Q: What chemical problem does this site on the bacterial structural protein P5 pose?

A: Its largely helical surface mixes acidic and basic side chains with hydrophobic ones, so a binder must cover the greasy parts without stranding a charge. Our binder is a nanobody. Structures and outcomes here are all computed predictions, with no laboratory measurement behind them.

Q: These are the starting sequences, each numbered sequentially rather than by an antibody scheme.

Target: MDRMPRGIRNNNPGNIRHGEDWKGLAEDQPDDAFCTFVDPQYGIRAMGRVLLNYQRRHGINTVEGIVNRWAPPVENDTGAYVAHVAQRLGVNAEEPIVVTEHLEDLVTALIVHENGVNPYDVEVIMEGCQMARV

Nanobody: DVQLQESGGGSVQAGGSLTLSCTASGLISVLSYLGWYRQAPGKERELIATIFRSGIGFYKDSVQGRFIITRDNTGDNTKSTVTLQMNRLKPEDTAVYYCNTFNYLTSKRTWGQGTRVTVSS

The predicted pose of the binder on its target:
């Protein structure tokens, strides 16, 4: 057993729960709560699809709105997390953005939040995000 | 379309520094990242540094701590400059250096013509 975070073990760094028929789901699903993907690019693709749909389907296009939807304040420090993501993107938390323009930065910030670490080479993040855009 | 032009290559002795520039022109708002690749004689191109829209850079282990990638995102969406500061150069850094970008709307990859860097002992 690796000491890897759960999301990293599942190739699902966004900790996406079962329910949708995502592309790239592994044949075996060893985690009862969270999806397992065949490789991390598909898990990242799923994250990208969710983030893009926040804007496309719900009109959510600010860092504040995105982070509150992605990681509702059932946890402490959603406000601090909003501030950190806004700083990373170089935008005000309440400023409208075009999500696809910031997708790699958003995904990377969320991966660190969900897992405490980003273990992925940058090419994996770039590829997963491009897969989400098509 | 986006056009890329590299500059700043040349010859330097080991331990020296060079600054490469890549000017992206055209509709640059569709570029979420730019990358620097290099190709040494007889080798395949390898990605050595990438910069996202935020300005945060990522580096291959062989250049980490020696190279610094930065991006100027100011202006009118028609021009952007990405810079690769290369410090403590080694003979194994000798290569043709290419900048590269990916248009996220068209899925089209664009390469510059390359700029030669030679590091002598």
């Amino acid at each position: 057993m690796d000491r890897m975070p759960r999301g990293i073990r599942n190739n699902n760094p966004g900790n996406i729960r079962h329910g949708e028929d995502w592309k790239g789901l592994a044949e075996d699903q060893p985690d009862d709560a969270f999806c397992t993907f065949v490789d991390p690019q598909y898990g990242i693709r799923a994250m990208g699809r969710v983030l893009l749909n926040y804007q496309r389907r719900h009109g959510i296009n600010t860092v504040e709105g995105i982070v509150n939807r992605w990681a509702p304040p059932v946890e402490n420090d959603t406000g601090a997390y909003v501030a950190h993501v806004a700083q990373r993107l170089g935008v005000n938390a309440e400023e409208p953005i075009v999500v696809t323009e910031h997708l790699e930065d958003l995904v990377t910030a969320l991966i660190v939040h969900e897992n405490g670490v980003n273990p992925y080479d940058v090419e994996v993040i770039m590829e997963g995000c491009q897969m989400a855009r098509v | 379309d986006v056009q890329l032009q590299e500059s700043g290559g040349g010859s330097v002795q080991a331990g020296g520094s060079l600054t490469l520039s890549c000017t992206a022109s055209g509709l640059i708002s569709v570029l979420s990242y730019l990358g620097w690749y290099r190709q040494a004689p007889g080798k395949e191109r390898e990605l050595i540094a990438t910069i996202f829209r935020s300005g945060i850079g990522f580096y291959k282990d062989s250049v980490q701590g020696r190279f610094i990638i930065t991006r100027d995102n100011t202006g009118d969406n028609t021009k952007s400059t990405v810079t690769l500061q290369m410090n403590r150069l080694k003979p194994e850094d000798t290569a043709v250096y290419y900048c590269n970008t990916f248009n996220y709307l068209t899925s089209k990859r664009t390469w510059g013509q390359g700029t030669r860097v030679t590091v002598s002992s």

Each mutant is compared with its parent, the best design so far. What does Y to H at nanobody position 104 do?

A: This CDR3 tyrosine rests against target T100, E101 and R133. The mutant is predicted to bind more weakly. No reliable pose emerges; perhaps the smaller, more polar ring covers that patch poorly.

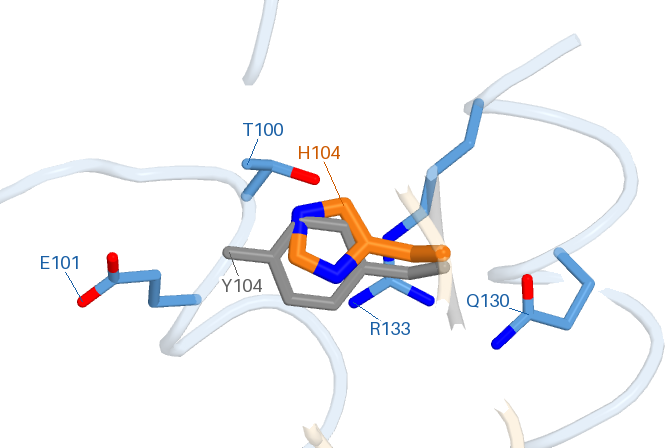
Y to H at position 104, overlaid on the parent's pose near target T100, E101 and R133, with the old side chain gray, the new orange and target residues blue. Only one of the repeated predictions is pictured each time, with dashes for its possible hydrogen bonds; the text follows the consensus of the predictions, so the two can differ.

Q: And Y to N at position 33?

A: Y33, in CDR1, lies against target E104 and M126. Weaker binding is predicted. The pose is uncertain, but a short amide probably cannot cover the methionine as a ring does.

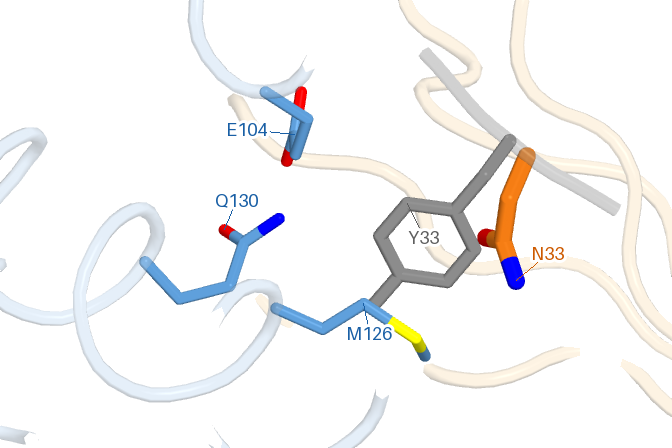
Y to N at position 33, overlaid near target E104 and M126.

Q: What about S to A at position 32 with Y to W at position 33?

A: S32 hydrogen-bonds to target E104, beside Y33's contacts with E104 and M126. This mutant is predicted to bind much more tightly and becomes the parent. A32 only grazes the target, while W33 keeps both partners. The broader ring may cover them better, though either replacement could be responsible.

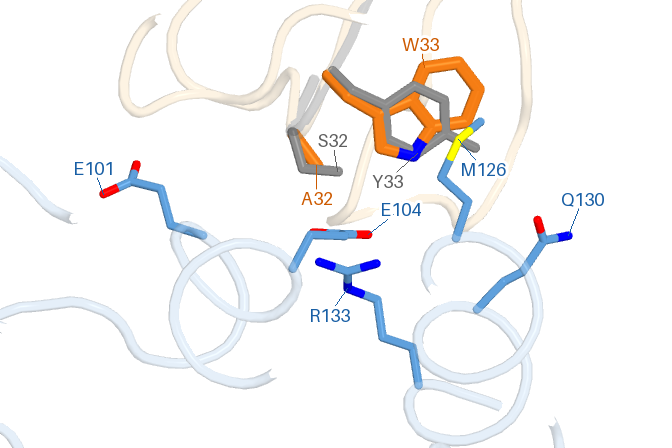
Replacements at positions 32 and 33, near target E104 and M126.

Q: Take A to K at position 32, F to V at 52, S to I at 54 and S to F at 107.

A: In CDR2, F52 contacts target E104, D105, V122, I125 and M126, and S54 hydrogen-bonds to D105. A32 and S107 make only glancing contact. Predicted binding is much weaker, with no dependable pose. Losing the ring or the hydroxyl could explain it, as could added bulk.

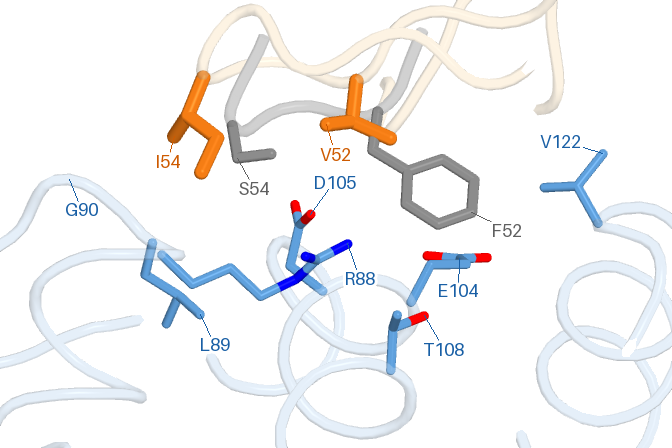
Replacements at positions 52 and 54, overlaid near target E104, D105 and V122.

Q: How about R to K at position 53, I to E at 56, F to H at 102 and S to N at 107?

A: R53 forms a salt bridge with target E101, I56 leans on R88, F102 on Q130 and R133, and S107 skims R133 and V134. The combination is predicted to bind more tightly and is carried forward. K53 stays against E101 and adds a backbone hydrogen bond to D105. E56 pairs with R88, though near the like-charged D105. H102 hydrogen-bonds to R133, and N107 to Q130's backbone, while nanobody T50 loses touch with M126. Better polar pairing may help, but no replacement is isolated.

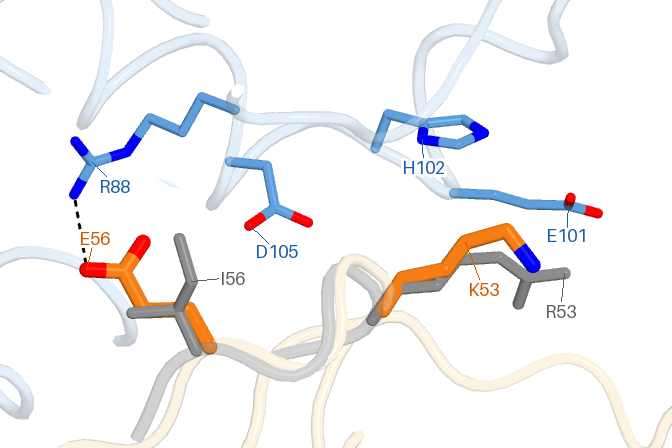
Replacements at positions 53 and 56, near target R88, E101 and D105.

Q: What does H to L at position 102 do?

A: H102 sits against target Q130 and R133, hydrogen-bonding to the latter. Tighter binding is predicted, making this the parent. Leucine keeps both contacts without the hydrogen bond, and nanobody T50 regains M126. Fitting against those side chains' carbon stems seems to matter more than that bond.

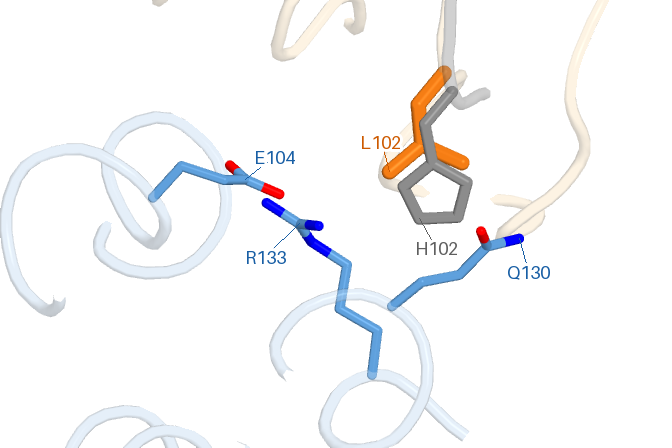
H to L at position 102, near target Q130 and R133.

Q: Consider S to D at position 29, A to V at 32, T to K at 50 and Y to F at 104.

A: S29 and A32 brush target E101, T50 contacts V122 and M126, and Y104 covers T100, E101 and R133. The mutant is predicted to bind far more weakly. Its placement is unresolved; lysine on a hydrophobic patch and aspartate near glutamate are both suspects.

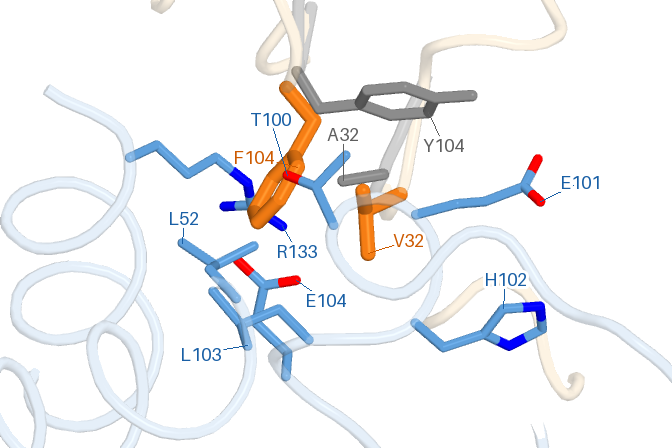
Replacements at positions 32 and 104, overlaid near target T100, E101 and R133.

Q: And F to L at position 52?

A: F52 spans target E104, D105, V122, I125 and M126. Predicted binding weakens sharply. Leucine retains only the two acidic neighbours, apparently lacking the reach to cover the hydrophobic three.

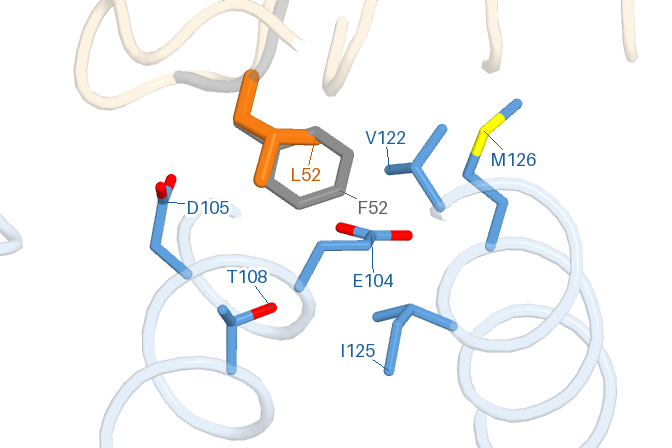
F to L at position 52, near target V122, I125 and M126.

Q: What about S to I at position 54 with E to D at 56?

A: S54 touches target L89 and hydrogen-bonds to D105 through both backbone and side chain; E56 pairs with R88. The pair is predicted to bind much more weakly. I54 contacts target L89 and H102, but its bonds to D105 vanish, as does K53's. D56 finds no stable partner, perhaps being too short.

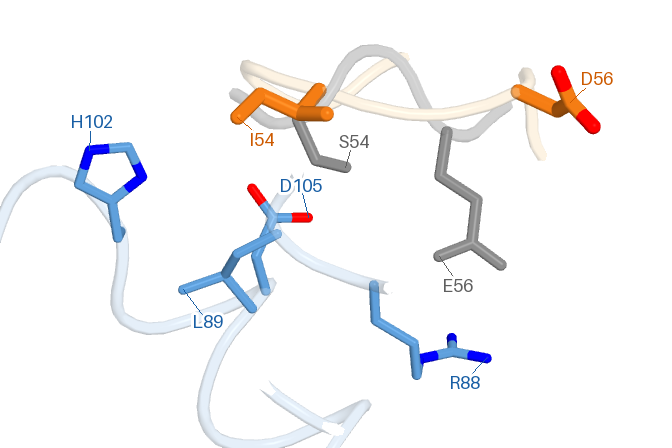
Replacements at positions 54 and 56, near target R88, L89 and D105.

Q: How does T to V at position 50 fare?

A: T50 rests on target V122 and M126. Predicted binding is essentially unchanged, so threonine stays. The similarly shaped valine keeps both contacts, suggesting the hydroxyl is dispensable.

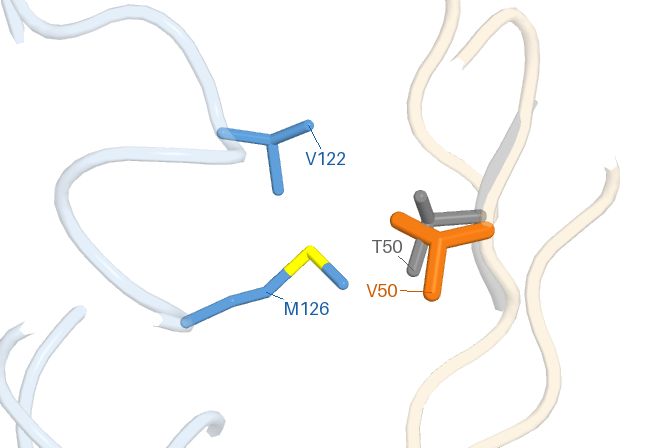
T to V at position 50, near target V122 and M126.

Q: And A to D at position 32 with N to L at 107?

A: A32 grazes target E101, E104 and R133; N107 hydrogen-bonds to Q130 and touches R133. Much weaker binding is predicted. The nanobody docks differently, with D32 against the like-charged target E127 and L107 on E104. Repulsion or lost hydrogen bonds may disfavor the original pose.

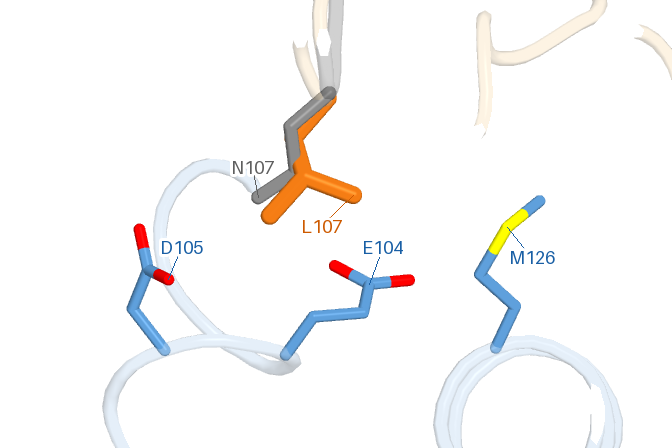
N to L at position 107, with the parent overlaid on the mutant's pose near target E104 and M126.

Q: What of S to T at position 54 with N to A at 107?

A: These residues hydrogen-bond to target D105 and Q130, respectively. This mutant is predicted to bind far more weakly. T54 touches L89, but neither it nor K53 bonds to D105, possibly because the extra methyl shifts the loop. A107 keeps its backbone bond and R133 contact but loses the side-chain bond.

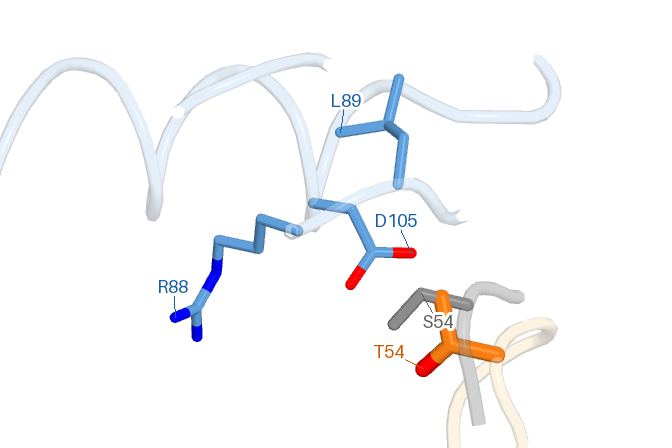
S to T at position 54, near target L89 and D105.

Q: Take S to I at position 54, Y to F at 104, N to I at 107 and R to K at 109.

A: S54 bonds to target D105, Y104 covers T100, E101 and R133, and N107 and R109 bond to Q130. Predicted affinity falls steeply. I54 keeps its backbone bond but has no hydroxyl, F104 loses R133, I107 lies on R133 and V134, and K109 scarcely reaches Q130. Several lost polar contacts may add up.

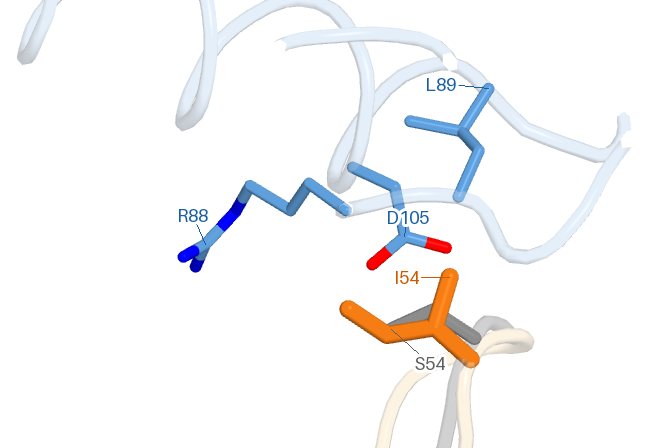
S to I at position 54, near target L89 and D105.

Q: How about F to H at position 52 with F to S at 58?

A: Both rings contact target V122, and F52 also covers I125 and M126. Binding is predicted to be much weaker. No convincing pose appears, plausibly because both replacements offer polar groups to a hydrophobic patch.

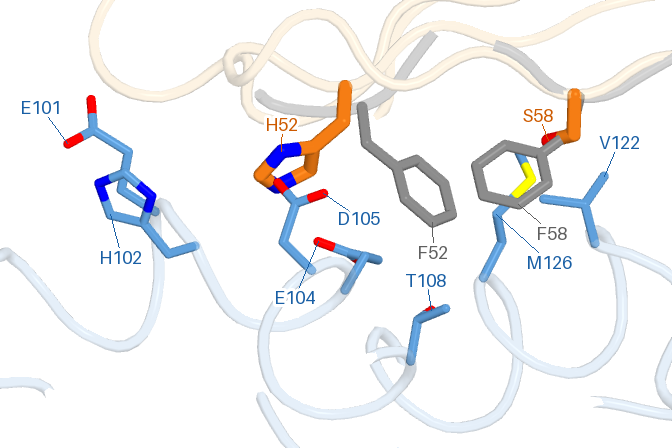
Replacements at positions 52 and 58, overlaid near target V122 and M126.

Q: Consider K to E at position 53, E to L at 56, F to Y at 58 and N to S at 107.

A: K53 and E56 form salt bridges with target E101 and R88, F58 touches V122, and N107 bonds to Q130. The prediction is far weaker binding, without a trustworthy pose. Removing both salt bridges and facing E101 with an acid could account for it.

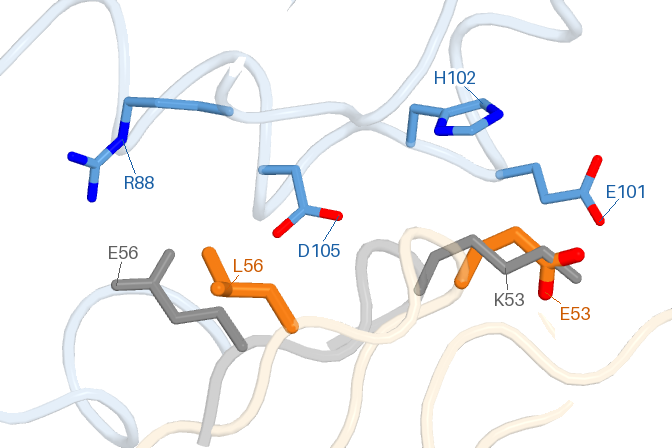
Replacements at positions 53 and 56, near target R88 and E101.

Q: And S to R at position 54 with N to D at 107?

A: S54 bonds to target D105, and N107 to Q130. The mutant is predicted to bind much more weakly. Its pose is unsettled, but arginine may be too bulky, and aspartate cannot donate a hydrogen bond to a backbone carbonyl.

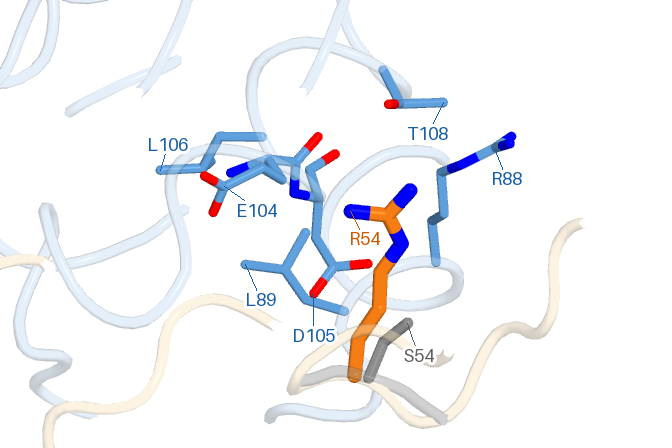
S to R at position 54, overlaid near target L89 and D105.

Q: What does F to M at position 52 do?

A: F52 bridges target E104 and D105 to V122, I125 and M126. A large loss of binding is predicted. Methionine holds only E104 and M126; nanobody T50 also loses M126, and K53 its bond to D105. As with leucine, hydrophobicity seems insufficient without the broad ring.

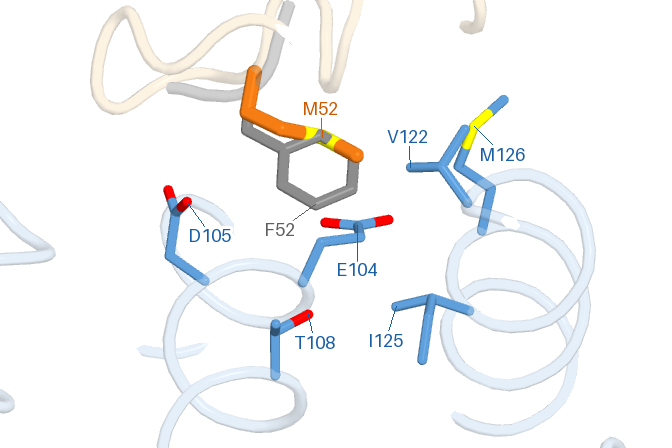
F to M at position 52, near target E104, V122 and M126.

Q: Which design is best overall?

A: The one carrying A32, W33, K53, E56, L102 and N107. It has a confident modelled interface and is predicted to bind far more tightly than the start.

Its sequence: DVQLQESGGGSVQAGGSLTLSCTASGLISVLAWLGWYRQAPGKERELIATIFKSGEGFYKDSVQGRFIITRDNTGDNTKSTVTLQMNRLKPEDTAVYYCNTLNYLTNKRTWGQGTRVTVSS

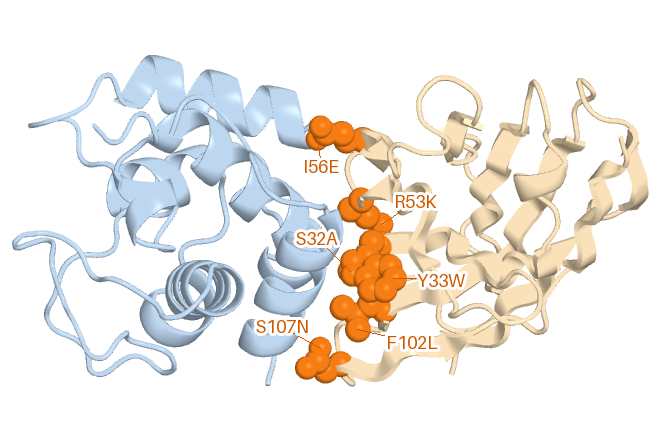
The whole complex, target pale blue and nanobody pale orange, with side chains that differ from the start as orange spheres.

Q: What does this target want from a binder?

A: The predictions favor hydrophobic cover around target V122, I125 and M126, centred on nanobody F52 and flanked by W33, L47, F58 and threonine or valine at position 50. In CDR3, they favor Y104 over target T100, E101 and R133, and leucine rather than histidine at 102.

Around that core, they favor nanobody K53 facing target E101, E56 reaching R88, a small S54 bonding to D105, and N107 and R109 bonding to Q130, though these were changed only in combinations.

Avoid trading F52 for an aliphatic side chain or shrinking the rings at nanobody positions 33 and 104. More tentatively, avoid bulk at 54, charge at 32 or 50, and an acid at 53.